Our target was a CheW-like domain-containing protein from Oceanospirillaceae: MDSQEITIDQENTLDISQIRHGFEVGSYPLLISEQTRAEVVKLPSICAIPSTPDWFSGFMNHRGETVPIYDLNKYLQVLNEKEEVQEWVLLIDDHPNTVGILLKDAPQSITDPEQLNEHAVGLPEIIKNTVSNVYGHKNNKWFEIDHRRLFLALKKQF

We started from this 66-residue minibinder: SAERLDRLVSAVQSAVRELRERYPDAELLIVRVVERENERGEPVLVVEFEALRNGDYEPISVEIVQ

Structure prediction before any mutation:
Amino acid sequence: MDSQEITIDQENTLDISQIRHGFEVGSYPLLISEQTRAEVVKLPSICAIPSTPDWFSGFMNHRGETVPIYDLNKYLQVLNEKEEVQEWVLLIDDHPNTVGILLKDAPQSITDPEQLNEHAVGLPEIIKNTVSNVYGHKNNKWFEIDHRRLFLALKKQF
Amino acid sequence: SAERLDRLVSAVQSAVRELRERYPDAELLIVRVVERENERGEPVLVVEFEALRNGDYEPISVEIVQ
């Protein structure tokens, strides 16, 4: 989660800039809600669980928490089989409810995206149904998702 | 179901917590999770760990209770 608010003192008026972290699942550009804590880490060892779907990657240890890790790219089948190297994890929420998503690329900084009065289009149904807002940035669109609804939808497939 | 996955996640987290309580002065590394049969022929999950103590590795396993 990024803080967007800066205390203004007498000597300076600071511009309040909104920096969002955009990440991609397949080619789909996504944002997590501003109110939600998120952290990006390099992928550590993941302990897989037998007899679970390949989109449930297993567990990693993060700061003493045993964190479940999901592979949305595998679920959506949007990466080339030879190029399914995913070296990043987006950690979402706080202990003890942290969850992780595998990412191919590290998230990018999106400065001051503009909220658009539009509906989400061009997204897989499981993602589309979780979109809360659509944003624009430099002629690109970004879809803000409700991650809790997304993970619930994934878990229902288990 | 979502409930099945939530129970699995909770069970693994509890197994790790139990081991940390049992071996509070050891560095624990999860090695793997395996499926085996209990005494009744029922499939169960077992978390296998290596504990580093005094320069030696000790294998440890805990059956997952759901």

The site was largely hydrophobic. The binder's first helix lay across the target's W55, F56, F59 and P68, with its N-terminal end near K155 and F158, while its strands met the target loop from C47 to S51. Every structure and effect here was computed, and none was confirmed by experiment. Each mutant was compared with the parent sequence, meaning the best design up to that point.

## Mutant 1: V33M

V33, on the binder's first strand, packed against the target's C47, I49 and P50. With methionine there, predicted affinity showed no real departure from the parent sequence. M33 kept C47 and I49 but traded P50 for F59, perhaps an even exchange of nonpolar contacts.

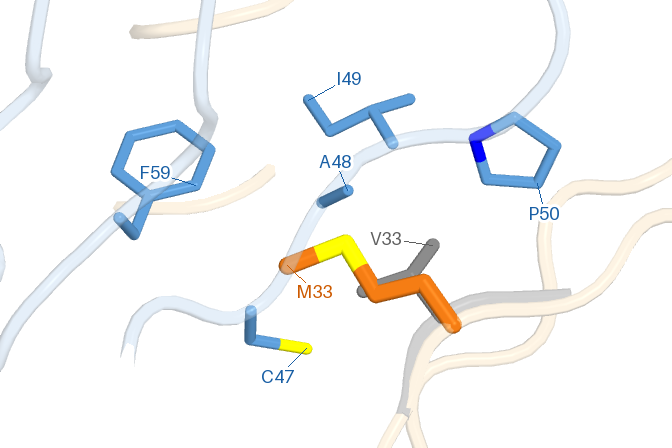
V33M beside the target's C47 to P50 and F59, with the old side chain gray, the new one orange and target residues blue. These views use one predicted model apiece and draw its polar contacts as dashes; the text counts only contacts that most of the models share.

## Mutant 2: R4A/R22E/L28P

R4, early in the binder's helix, rested on the target's F158, whereas R22 and L28 had no lasting contacts. The mutant was predicted to bind much as before. A4 still reached F158 and the other two stayed off the target, suggesting that the long arginine was dispensable.

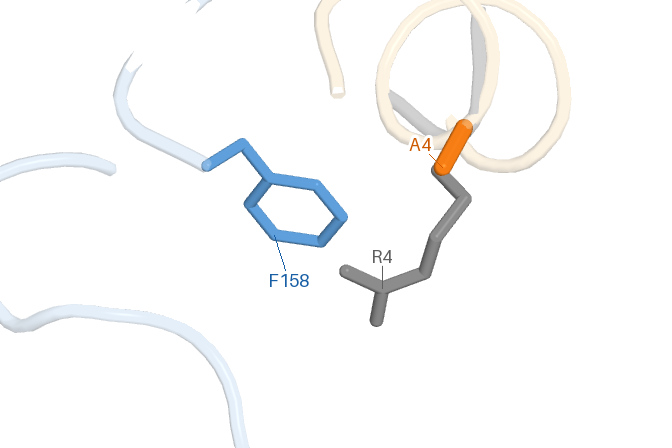
R4A next to the target's F158.

## Mutant 3: R4I

Here the same arginine, lying against the target's F158, became a branched hydrophobe. What R4I did, basically, was leave predicted binding where it was. Isoleucine also touched F158, so this contact seemed undemanding about size or charge.

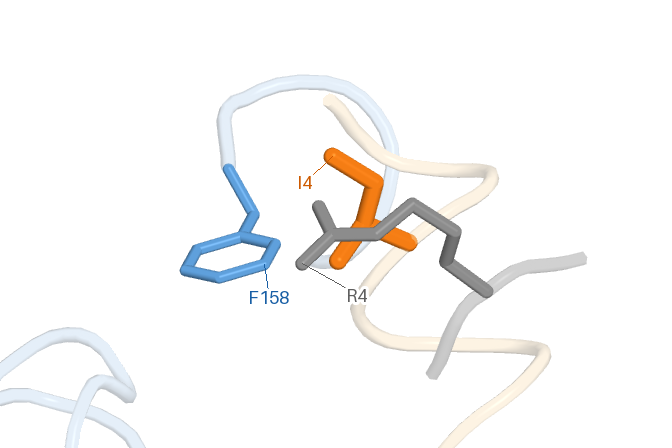
R4I next to the target's F158.

## Mutant 4: R4V/L5M/D6N

Beside R4 and its F158 contact, the binder's L5 nestled among the target's W55, F56, Y70, K155 and F158, and D6 formed a salt bridge with K155. The modelled binder was likely looser than the parent sequence. V4 kept F158, but M5 lost W55 and Y70, and neutral N6 offered K155 only a hydrogen bond. Either loss could have contributed.

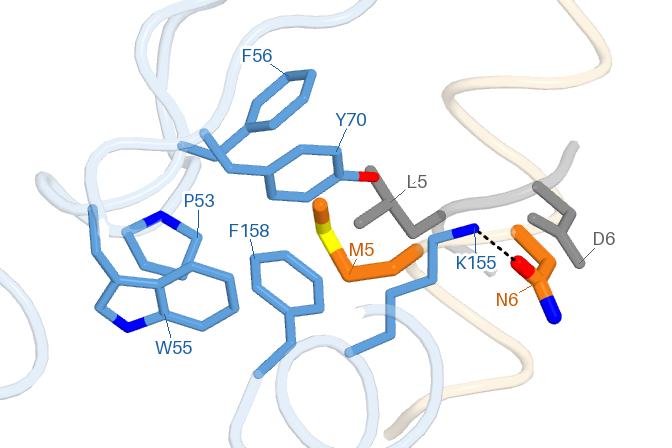
L5M and D6N among the target's W55, F56, Y70, K155 and F158.

## Mutant 5: V9F/V33I/E35P

The binder's helical V9 sat on the target's F56, F59 and P68. On the strand, V33 touched C47, I49 and P50, while E35 touched P50 and hydrogen-bonded to S51. Predicted affinity declined steeply. F9 kept the same partners, but I33 lost C47, P35 lost the hydrogen bond, and the binder's L5 left W55. A bulky ring and a strand proline were both plausible causes.

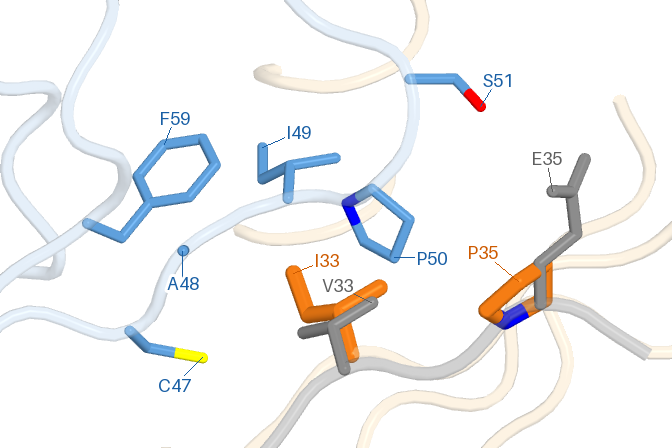
V33I and E35P along the target's C47 to S51 loop and F59.

## Mutant 6: A2D/L5S/V12K

The binder's A2 lay against the target's K155 and K156, L5 occupied the aromatic patch around F56, and V12 covered F59. This mutant was predicted to bind far less readily. No reliable pose emerged, so we could only suspect that making three nonpolar contacts polar at once was too costly.

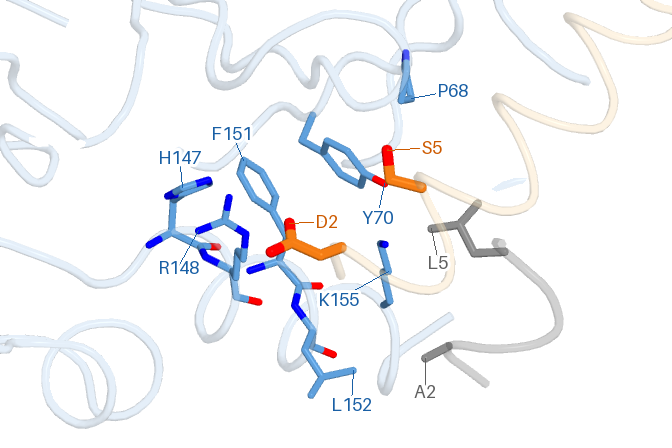
L5S and A2D laid onto the parent's pose, near the target's Y70, F151, L152 and K155.

## Mutant 7: S1V/R4F/L45F

S1 made a backbone hydrogen bond with the target's F158, R4 leaned on that residue, and L45, on the binder's second strand, touched the target's P50. What these replacements did was sharply reduce predicted binding. The binder could not be placed with confidence. The added bulk may not have fitted, but no single replacement could be blamed.

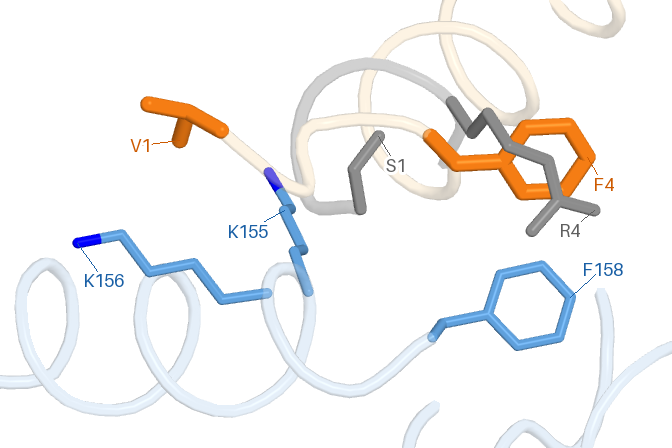
R4F and S1V near the target's K155, K156 and F158.

## Mutant 8: Q13R/V34G/L45A

The binder's helical Q13 hydrogen-bonded to the backbone of the target's T66, while on the strands V34 grazed P50 and L45 packed against it. The model made this binder likely much looser than the parent sequence. R13 gained a salt bridge with the target's E65 and backbone hydrogen bonds to P96 and T98. However, G34 and A45 lost touch, and the binder's L5, L8 and V33 each shed a contact. New polar bonds apparently could not offset lost packing or a floppier strand.

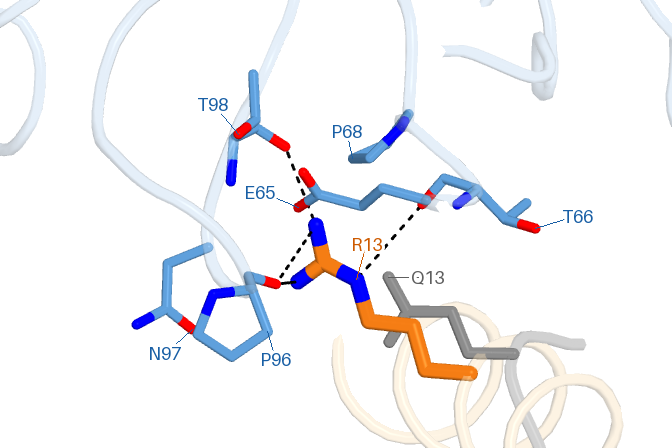
Q13R among the target's E65, T66, P96, N97 and T98.

## Mutant 9: V12L

V12, on the binder's helix, packed against the target's F59. With leucine, predicted affinity fell below that of the parent sequence. L12 still touched F59, so the contacts gave no explanation, though the longer side chain may have fitted less neatly.

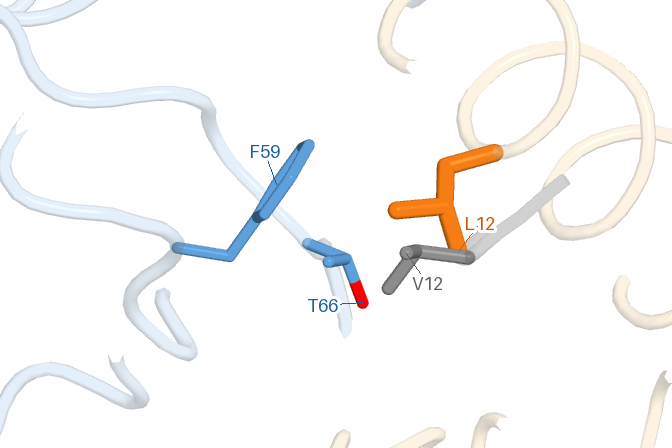
V12L beside the target's F59 and T66.

## Mutant 10: V33A

We returned to the binder's V33, which lay against the target's C47, I49 and P50. With alanine, the binder was predicted to bind more readily, and this became the parent sequence. A33 only brushed the loop, while the binder's L45 gained I49. A small side chain may have let the strands settle better against the target.

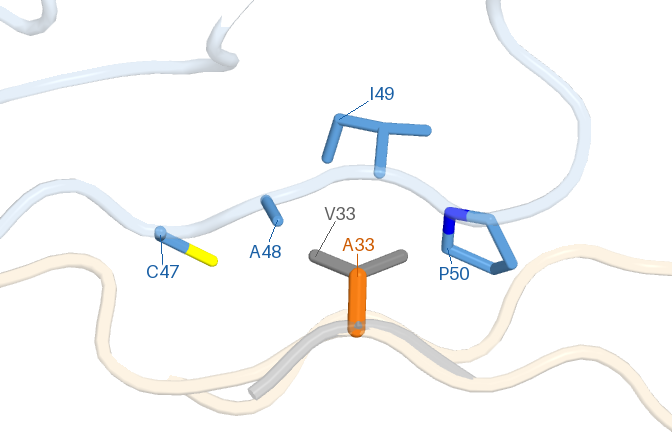
V33A facing the target's C47, A48, I49 and P50.

## Mutant 11: A33E

The binder's new A33 made only light contact with the target's C47 to P50. What glutamate did there was reduce predicted binding. E33 hydrogen-bonded to the target's S51, but the binder's V16, L29 and I30 lost contact with T66, N61 and F59, respectively. Accommodating a charge beside this mostly nonpolar loop probably shifted the binder.

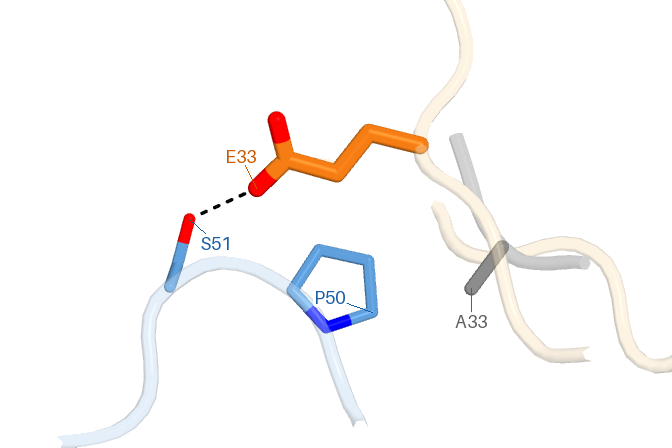
A33E near the target's P50 and S51, with the old binder laid onto the new pose.

## Mutant 12: V12L

The binder's V12, still on the target's F59, became leucine again, now alongside A33. The modelled binder was likely looser than the parent sequence. L12 kept F59 and the binder's L8 gained it, but V9 lost F56 and V16 lost T66. The extra length may have nudged the helix out of place.

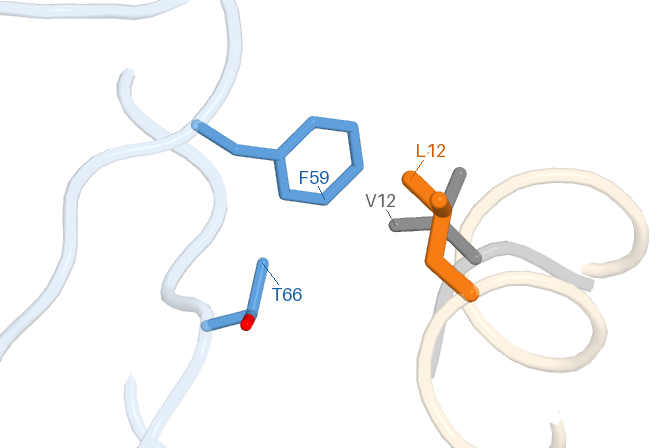
V12L with the target's F59 and T66.

## Mutant 13: V31I

V31, on the binder's first strand, only skimmed the target's C47. Predicted affinity with isoleucine stayed level with the parent sequence. I31 was equally peripheral, so its extra carbon presumably had little to pack against.

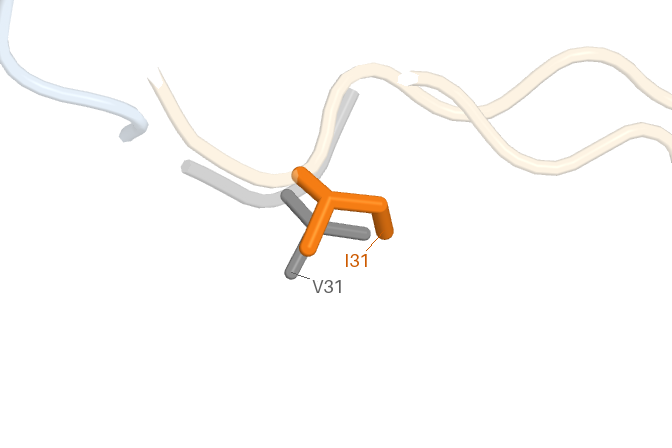
V31I, with no target residue close enough to draw.

## Mutant 14: V9P

The binder's V9 met the target's F56, F59 and P68 at the heart of the site. With proline, it was predicted to bind far less readily, and no dependable pose was found. Proline lacks the amide hydrogen needed within a helix, so it probably distorted this central stretch.

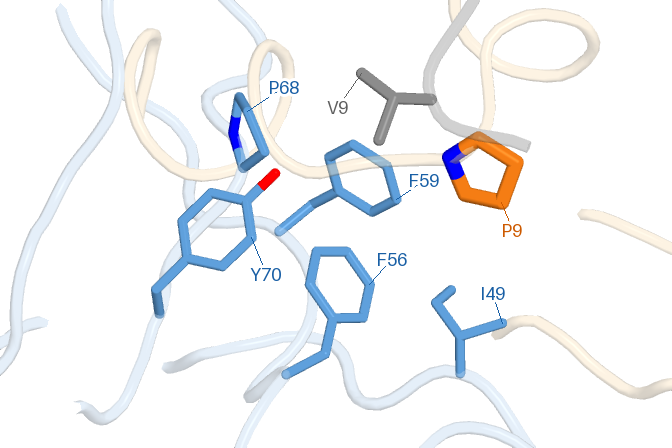
V9P laid onto the parent's pose, near the target's I49, F56, F59, P68 and Y70.

## Mutant 15: L5E/L29F/E35Q

The binder's L5 sat in the target's aromatic patch, L29 touched N61, and E35 engaged P50 and S51. What this trio did was cut predicted binding drastically. Without a trustworthy pose, we could not separate the charge at position 5 from the two strand replacements.

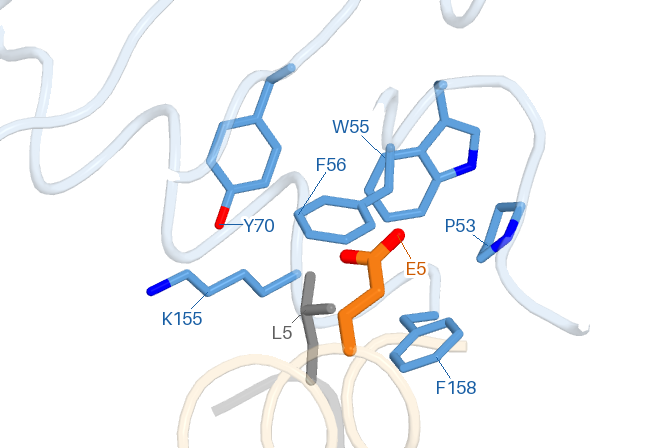
L5E laid onto the parent's pose, among the target's W55, F56, Y70, K155 and F158.

## Mutant 16: L5D

This time L5, in contact with the target's W55, F56, Y70, K155 and F158, was replaced alone. The modelled binder was likely on par with the parent sequence. D5 merely grazed F158 and the binder's D6 lost its salt bridge, but D6 and V9 picked up F158 and Q13 reached F59. The helix seemed to compensate by repositioning, which cautioned against blaming position 5 alone for earlier losses.

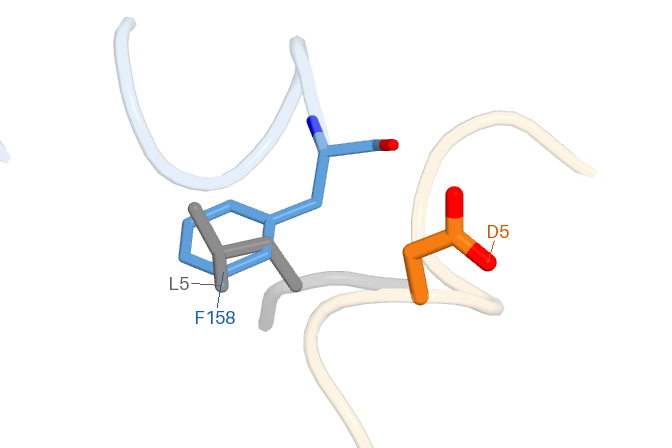
L5D near the target's F158, with the old binder laid onto the new pose.

## Mutant 17: D6Y/R32E/R36G

The binder's D6 formed a salt bridge with the target's K155. On the first strand, R32 brushed C47 and R36 had no persistent contact. Predicted affinity improved, making this the parent sequence. Y6 packed on the target's L152 and K155 and made a backbone hydrogen bond with K155. The binder's E3 and R4 gained backbone bonds to F158, and E3 also met K156, while E32 and G36 stayed peripheral. A ring lying on those side chains' nonpolar carbons was a plausible explanation, although Y6 was never tested alone.

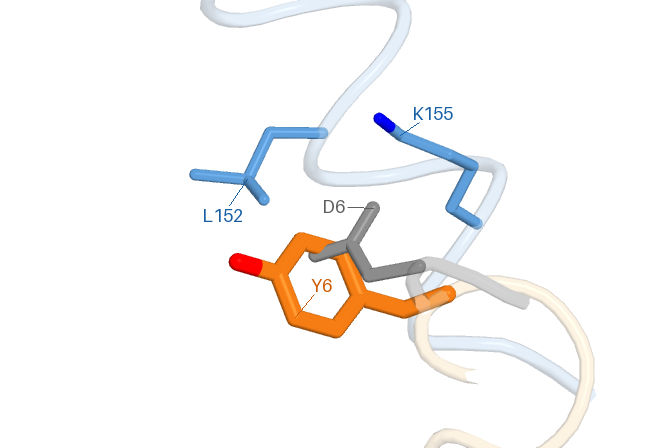
D6Y against the target's L152 and K155.

## Mutant 18: E35D

E35, on the binder's first strand, touched the target's P50 and hydrogen-bonded to S51. With aspartate, it was predicted to bind about as before. D35 kept both interactions, so the shorter carboxylate evidently still reached.

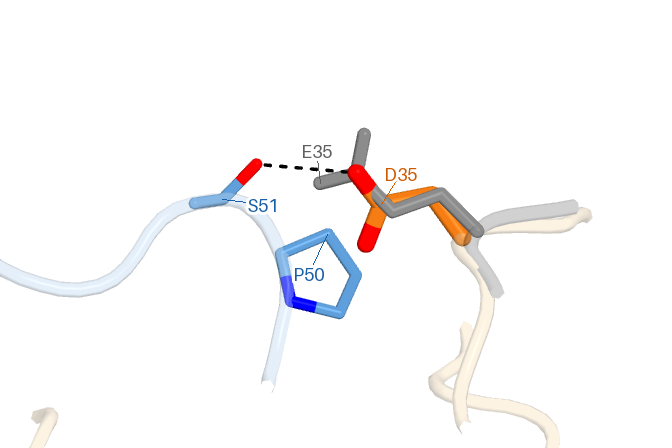
E35D beside the target's P50 and S51.

## Mutant 19: Y6D/I30L/E35D

The binder's Y6 lay on the target's L152 and K155, and E35 on P50 and S51. I30, on the first strand, packed against C47, F59 and T66, with a backbone hydrogen bond to N61. What these replacements did was reduce predicted binding. L30 and D35 kept their partners. D6 regained the salt bridge but lost L152, and the new contacts of E3 and R4 disappeared. That pointed toward losing the tyrosine, without excluding I30L.

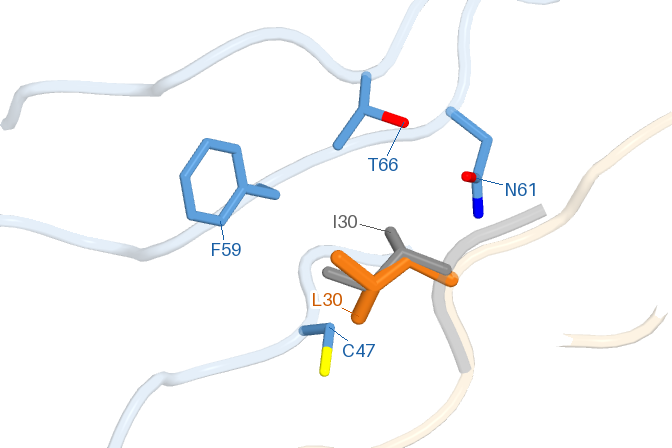
I30L among the target's C47, F59, N61 and T66.

## What the target wanted

The best design was mutant 17, carrying D6Y/R32E/V33A/R36G, with a confident modelled interface and far better predicted binding than the start: SAERLYRLVSAVQSAVRELRERYPDAELLIVEAVEGENERGEPVLVVEFEALRNGDYEPISVEIVQ

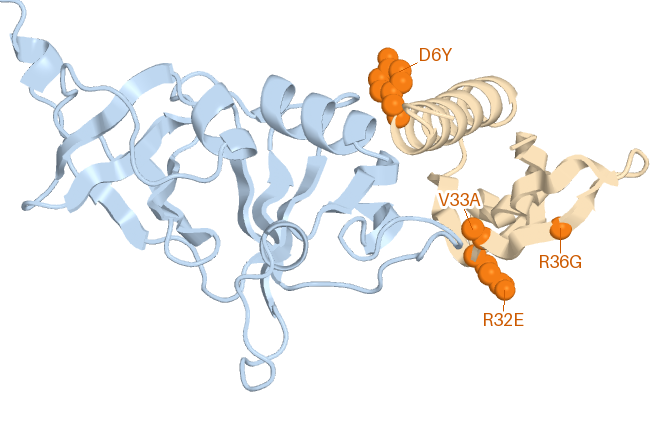
The final complex, with the target pale blue, the binder pale orange and side chains that differ from the start as orange spheres.

The predictions favored a helix presenting compact hydrophobes, V9 and V12, to the target's F56, F59 and P68. Tyrosine at binder position 6, against the target's L152 and K155, appeared preferable to a salt bridge, though the evidence came from combined replacements. Position 4 accepted alanine or isoleucine, and L5, despite its many contacts, could be replaced by aspartate.

On the binder's strands, the predictions favored alanine at 33 facing the target's C47 to P50, and either acidic residue at 35 for S51. The best design also kept I30 against C47, F59 and T66, and L45 against I49 and P50. The things to avoid were proline at 9, leucine at 12 and glutamate at 33 and, less certainly, trading nonpolar packing for extra polar bonds.